Designing a nanobody against a Streptomyces acyl carrier protein

The target is an acyl carrier protein from Streptomyces, or possibly one domain of it.

Target sequence: MGSQIVEEFTEAWLKDLLQSHFQIDPTKMEGAVRFSDLELDSIAVMELIVVIEEQTGIDVQESLLEKMNLDTTLAEAVAAVDQVLRMAGAATKNDA

The site is mostly helical, mixing hydrophobic, polar and acidic side chains beside a short loop. The binder is a nanobody, which meets it with three loops, CDR1 to CDR3.

Starting nanobody: EVQLVESGGGVVQPGRSLRLSCAASGFTFSRFAMHWVRQAPGKGLEWIGNIYIRGRTSYNPSLKSLVTISRDDSTNTLYLQMNSLRAEDTAIYYCARLIYPDKDEIRRGGPGNYWGKGTLVTVSS

Predicted starting complex, target first:
């Protein structure tokens, strides 16, 4: 079950990280935009993965290194990160 | 603009406890890991610990038994509980929003990093 709170949080959260760390204009952060369209290079995308790990405390590298590269859209990155956050930190509704 | 304002510092006797607060504004507090860092007189910055966006914590191993970090996302407040205080805990205590700090070599500066002005804790008999 996809929760609006979980995916909405992840999108807003990832946009905040891009703005605060990479100084990306938030008006350019639409879901179909690729990381290369935001003028990020491969090192910056790898740095973003490290930032995600440092903000969440979750070992994300195995899950994200194959999914996040210059051709990845923001929407795809949100989905990948959201899955990592849901699997590591939140119980599903079935657990409650 | 991002603002972080620490409070709760003061003079306290050895062996006592103290809770520091940090009021955050100018950003969505729940979306960032938050850190406590201290600087003793004549010393460099020492990372105390952090609390991640979902409430898990990590601590400097040398301080782990003395401190507890918590956050209240509904009031945008970060807390540091310190117990069994010692004279060597005398320091300026900083609240910080740090993107990916080197916890073994804490440094000011860098894009996306914000610091409060600190609150002085003096542990004195």
């Amino acid at each position: 079950m996809g929760s609006q709170i979980v995916e909405e949080f992840t999108e807003a959260w990832l946009k905040d990280l891009l703005q605060s760390h990479f100084q990306i204009d938030p008006t350019k952060m639409e879901g179909a935009v690729r990381f290369s369209d935001l003028e990020l290079d491969s090192i910056a995308v790898m740095e973003l993965i490290v930032v995600i790990e440092e903000q969440t405390g979750i070992d994300v590298q195995e899950s994200l290194l194959e999914k996040m590269n210059l051709d990845t859209t923001l929407a795809e990155a949100v989905a990948a990160v959201d899955q990592v956050l849901r699997m590591a930190g939140a119980a599903t509704k079935n657990d409650a | 603009e991002v603002q972080l304002v620490e409070s709760g510092g003061g003079v306290v006797q050895p062996g006592r406890s103290l809770r520091l607060s940090c009021a955050a504004s100018g950003f969505t507090f729940s979306r960032f890991a938050m850190h406590w860092v201290r600087q003793a007189p004549g010393k460099g910055l020492e990372w105390i610990g952090n609390i991640y966006i979902r409430g898990r914590t990590s601590y400097n191993p040398s301080l782990k038994s003395l401190v507890t970090i918590s956050r209240d996302d509904s009031t945008n407040t970060l807390y540091l509980q310190m117990n069994s205080l010692r004279a060597e805990d005398t320091a300026i205590y900083y609240c910080a929003r740090l993107i990916y700090p080197d916890k073994d070599e804490i440094r000011r500066g860098g894009p996306g990093n914000y610091w409060g002005k600190g609150t002085l804790v003096t542990v004195s008999s």

Numbering is sequential along each chain. At the start, CDR1 reaches the target's W13 and D16, CDR2 covers its E54 to G57, and CDR3 lies against its H21 and the helix from E47 to Q55. Every structure and outcome here is a model's prediction, not an experimental result.

1. The binder's R54, in CDR2, only grazes the target's L85 and G89. Is predicted binding up, down or flat after R54D? Far down. The candidate has no reliable pose. Reversing the charge may be costly against an acidic target, since such light contacts hardly explain the loss.

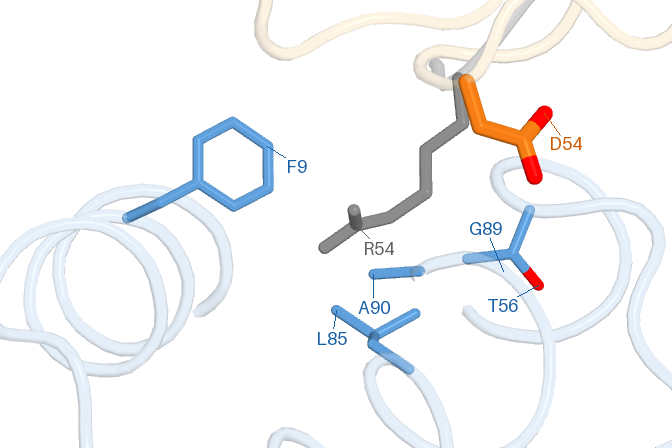
R54D with target F9, T56, L85 and G89, showing the old side chain in gray, the new in orange and target residues in blue. Throughout, dashed lines are the polar contacts of just the one model drawn; the text counts only contacts that most of the models share.

2. The binder's G112, in CDR3, brushes the target's S20. How does G112S look for binding? Promising: predicted binding improves, and this candidate becomes the current lead. Serine rests against the target's H21 and hydrogen-bonds to it, so the gain plausibly comes from a small polar side chain reaching a partner that glycine cannot.

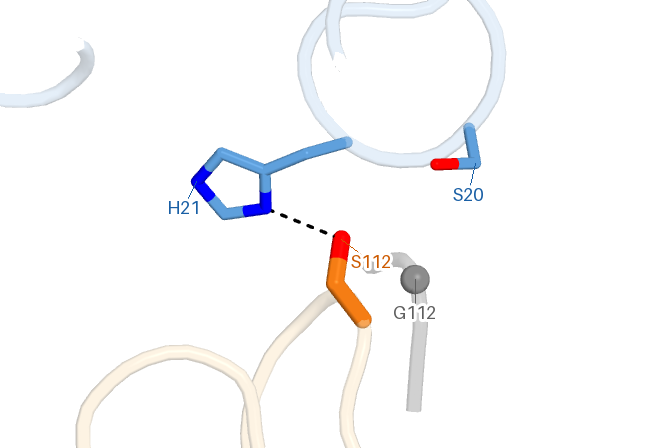
G112S with target S20 and H21.

3. In CDR2, I53 sits against the target's F9, W13, Q55 and T56, and its backbone hydrogen-bonds to that of Q55. What does I53T do to binding? It severely impairs predicted binding, leaving no dependable pose. Threonine is probably too small and polar for this aromatic patch.

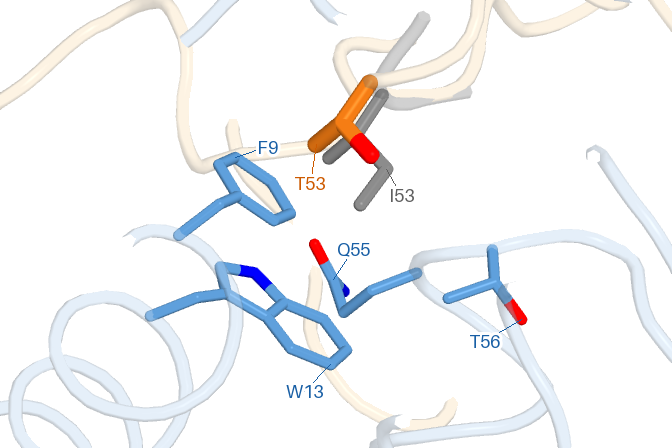
I53T with target F9, W13, Q55 and T56.

4. In CDR1, R31 lies along the target's A12, W13 and D16, with a backbone hydrogen bond to W13 and a salt bridge to D16. Which way does predicted binding go after R31K? Probably down. Lysine keeps the W13 interactions and meets F9, but loses A12 and D16, suggesting that charge alone cannot secure the salt bridge.

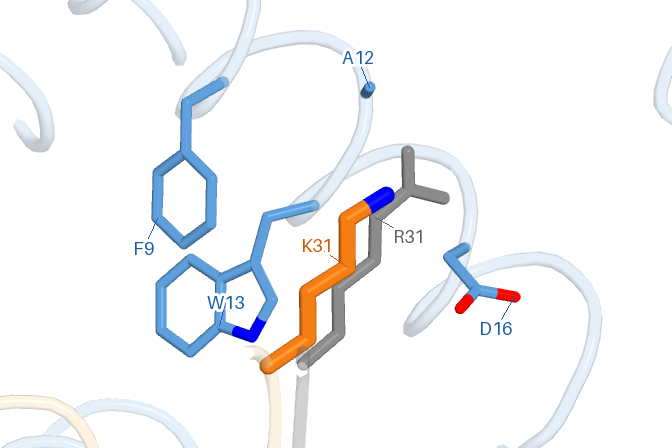
R31K with target F9, A12, W13 and D16.

5. In CDR2, Y52 covers the target's E54, Q55, T56 and G57, where a helix gives way to a loop. How does Y52T look? Very poor; modelled binding deteriorates sharply, and no convincing pose emerges. A short, branched side chain likely cannot span the surface that the ring covers.

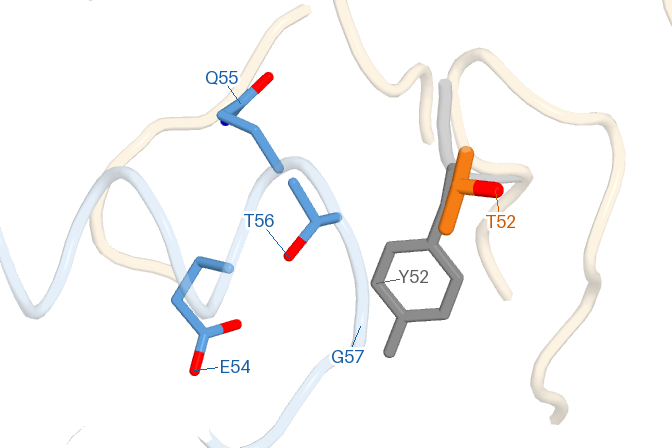
Y52T with target E54 to G57.

6. In CDR1, F32 leans on the target's D16. What does F32L do to binding? It greatly impairs it in the model, which cannot place the nanobody with confidence. Leucine stays hydrophobic, so the flat ring may be what matters, perhaps by supporting the shape of CDR1.

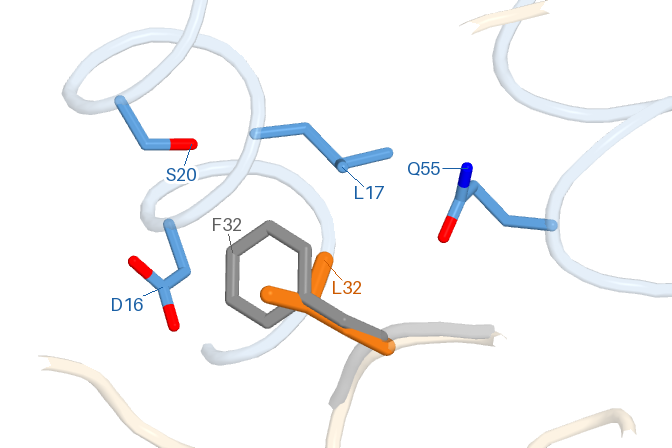
F32L with target D16, L17, S20 and Q55.

7. In CDR3, Y100 lies across the target's E47, V50, V51 and E54 and hydrogen-bonds to E47. Is computed binding up, down or flat after Y100G? Down. Glycine makes only a backbone hydrogen bond to E54. The binder's I53 also loses target F9, and its I99 loses a backbone hydrogen bond to target Q55, so the ring seems to steady the wider interface.

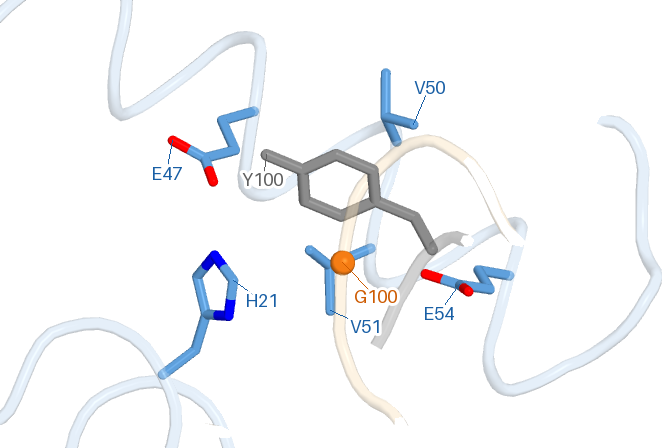
Y100G with target H21, E47, V50, V51 and E54.

8. How does F32I look, replacing the binder ring that rests on the target's D16? Very poor; predicted binding falls steeply, with no trustworthy pose. Isoleucine fares like leucine, strengthening the inference that an aliphatic side chain cannot stand in for this ring.

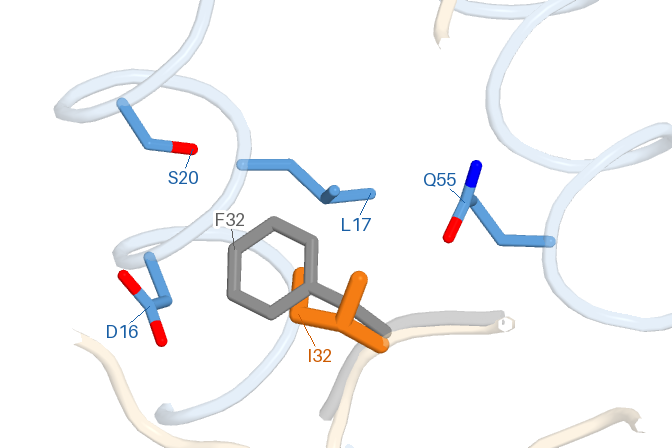
F32I with target D16, L17, S20 and Q55.

9. What does I53N do, at the binder position touching the target's F9, W13, Q55 and T56? It badly impairs modelled binding, and the pose becomes uncertain. Asparagine is close to isoleucine in size but polar, so, taken with threonine, it points to a need for hydrophobic packing.

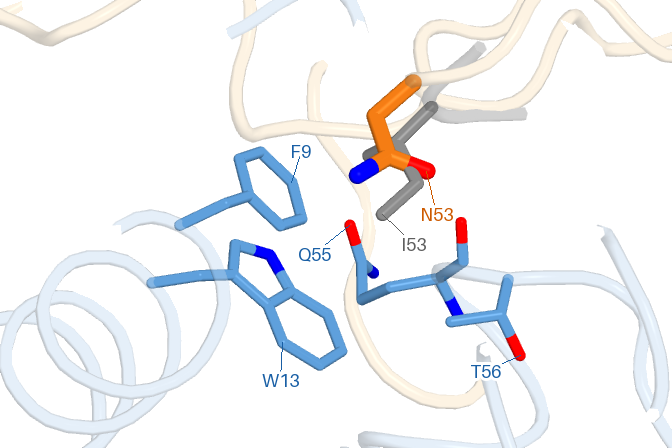
I53N with target F9, W13, Q55 and T56.

10. Y52Q puts a flexible amide in place of the binder ring covering the target's E54 to G57. Does predicted binding rise, fall or hold? It falls a long way, with no reliable placement. Glutamine reaches farther than threonine, but length apparently cannot replace a broad, rigid face.

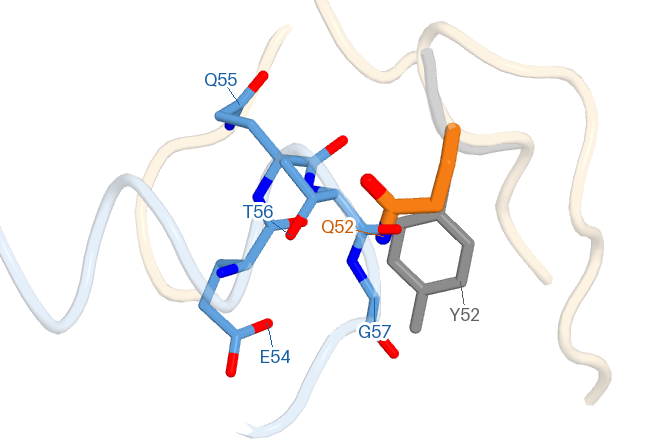
Y52Q with target E54 to G57.

11. How does Y52G look, removing the binder's side chain over the target's E54 to G57 altogether? Very poor; computed binding deteriorates greatly. No credible pose is found, probably because the packing is gone and glycine may also loosen CDR2.

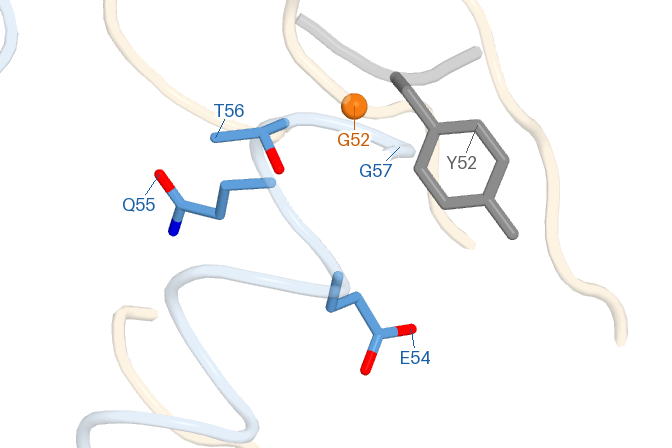
Y52G with target E54 to G57.

12. The binder's Y100 spans the target's E47, V50, V51 and E54. What does Y100P do to binding? It severely impairs predicted binding. Proline makes no lasting target contact, the nanobody shifts, and its L98 and I99 both lose their backbone hydrogen bonds to target Q55. Beyond removing the aromatic ring, as glycine does, proline likely distorts the neighbouring backbone.

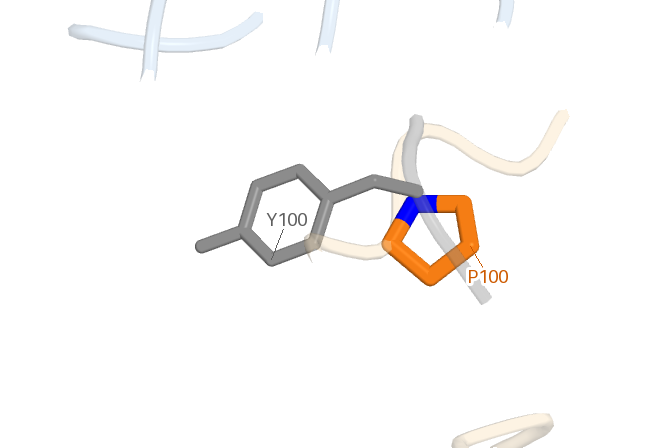
Y100P, with the old binder laid onto the new pose and no target residue drawn.

13. Y52R brings a positive charge to the binder position that contacts the target's acidic E54 and its Q55 to G57. Is predicted binding up, down or flat? Far down, without a dependable pose. Any attraction to E54 seems too little to repay the loss of the ring.

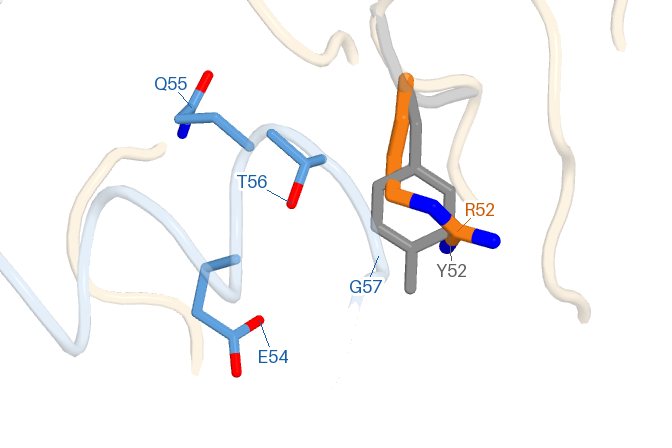
Y52R with target E54 to G57.

14. How does Y52H look, giving the binder a different aromatic ring where tyrosine covers the target's E54 to G57? Very poor; modelled binding drops sharply, and the placement is unreliable. Histidine's smaller, more polar ring presumably cannot reproduce tyrosine's fit.

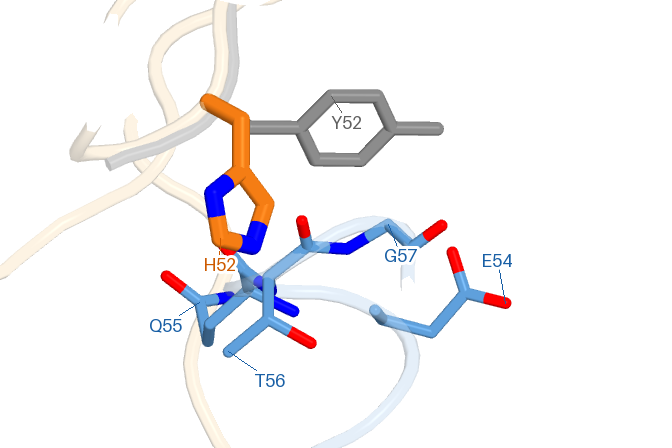
Y52H with target E54 to G57.

15. In CDR1, S30 makes no consistent contact with the target. What does S30N do to binding? It enhances predicted binding, and this candidate, which also carries G112S, becomes the current lead. Asparagine only brushes the target's F9, so the contacts do not really explain the gain.

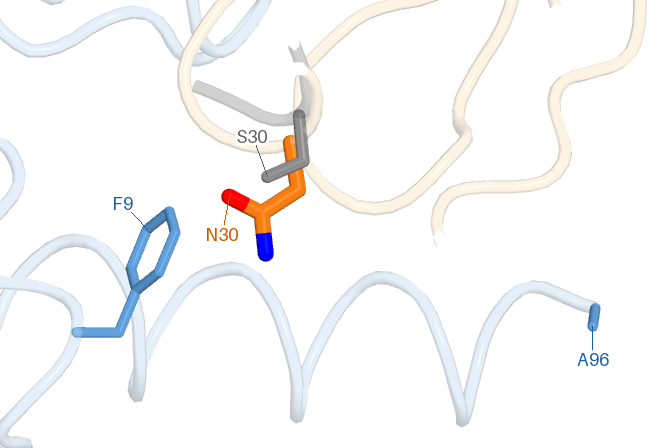
S30N with target F9 and A96.

16. Y52F removes just the hydroxyl from the binder ring lying on the target's E54 to G57. Which way does computed binding move? Down. Phenylalanine keeps contact with the same residues, which supports the value of a ring this size. The hydroxyl appears to help too, though the contacts do not show how.

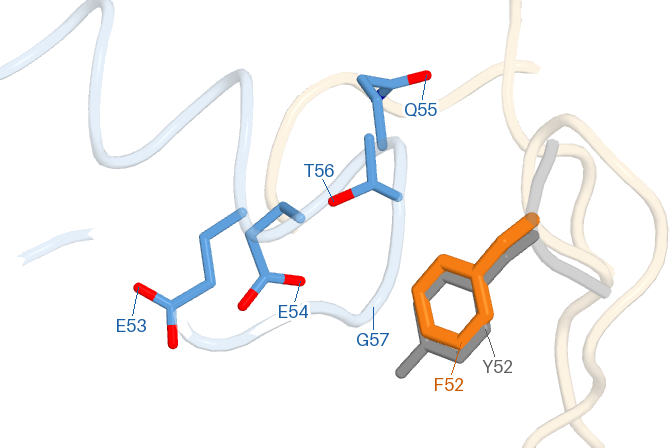
Y52F with target E53 to G57.

17. The binder's S112 nestles against the target's H21 and hydrogen-bonds to it. How does S112N look? Poor; predicted binding deteriorates. Asparagine keeps a hydrogen bond to H21 but loses the packing, suggesting that the smaller serine fits more snugly.

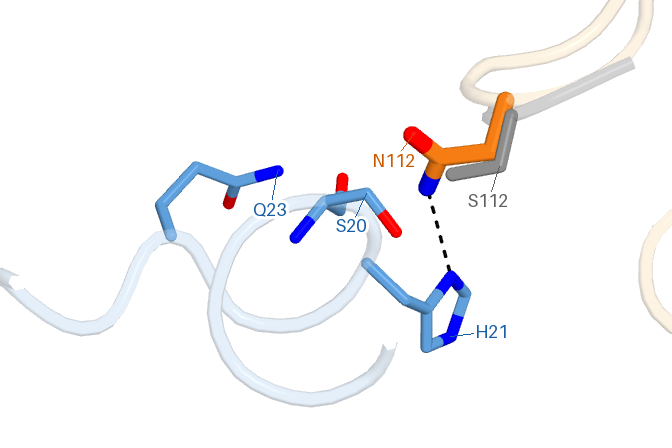
S112N with target S20, H21 and Q23.

18. The binder's R31 still contacts the target's A12 and W13 and forms a salt bridge with D16. What does R31K do now that N30 is its neighbour? It greatly impairs modelled binding, this time leaving no convincing pose. Both lysine candidates suggest that arginine's longer reach and broad charged tip suit this spot.

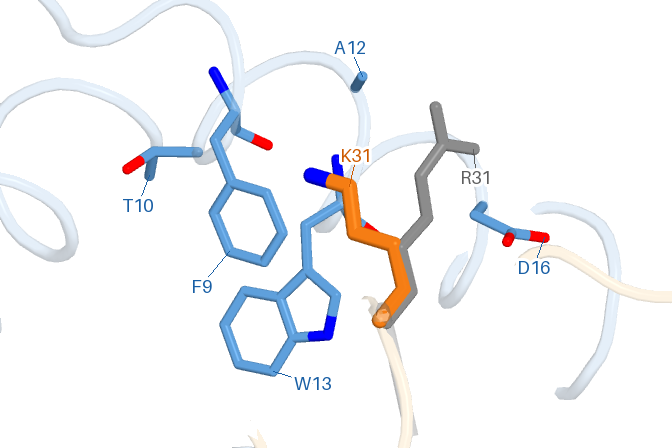
R31K with target F9, A12, W13 and D16.

19. With S30N in the current lead, Y52 still lies over the target's E54 to G57. Is predicted binding up, down or flat after Y52R in this setting? Far down, again with no reliable pose. A flexible, charged chain seems a poor replacement for tyrosine in either background.

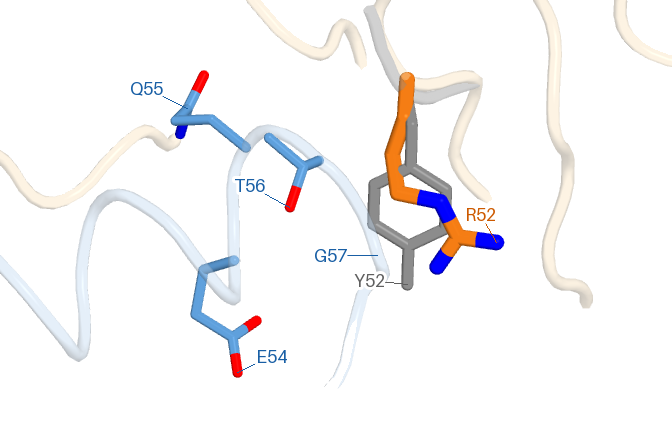
Y52R with target E54 to G57.

The best design overall carries the substitutions S30N and G112S. Its predicted binding is far better than that of the starting nanobody, and its interface is modelled with moderate confidence.

Final nanobody: EVQLVESGGGVVQPGRSLRLSCAASGFTFNRFAMHWVRQAPGKGLEWIGNIYIRGRTSYNPSLKSLVTISRDDSTNTLYLQMNSLRAEDTAIYYCARLIYPDKDEIRRGGPSNYWGKGTLVTVSS

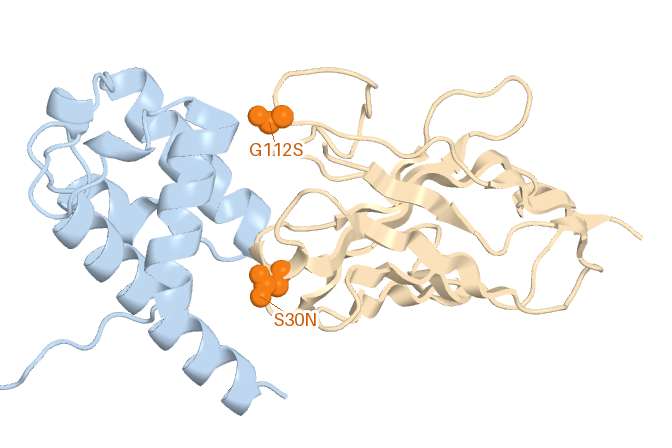
The whole final complex, with the target pale blue, the binder pale orange and the side chains that differ from the start as orange spheres.

So what does this target want from a binder? The predictions favor one that surrounds the target's Q55 with backbone hydrogen bonds, here from binder A33, I53, L98 and I99, and flanks them with well-fitted side chains. In CDR2, that means tyrosine at 52 over the end of the helix and hydrophobic isoleucine at 53 against target F9 and W13. The binder's R56 also hydrogen-bonds to the backbone of target G57, though no candidate tests it.

In CDR1, the predictions favor arginine at 31 for the salt bridge to target D16, phenylalanine at 32 and, for unclear reasons, asparagine at 30. In CDR3, they favor tyrosine at 100, covering target V50 and V51 while hydrogen-bonding to E47, and a small polar serine at 112 beside target H21.

They argue against replacing the binder's rings at 32, 52 or 100, above all with proline in the case of 100, and against a polar residue at 53 or aspartate at 54. Even conservative substitutions such as R31K and Y52F are expected to cost binding, so the exact shape of a side chain appears to matter along with its chemical class.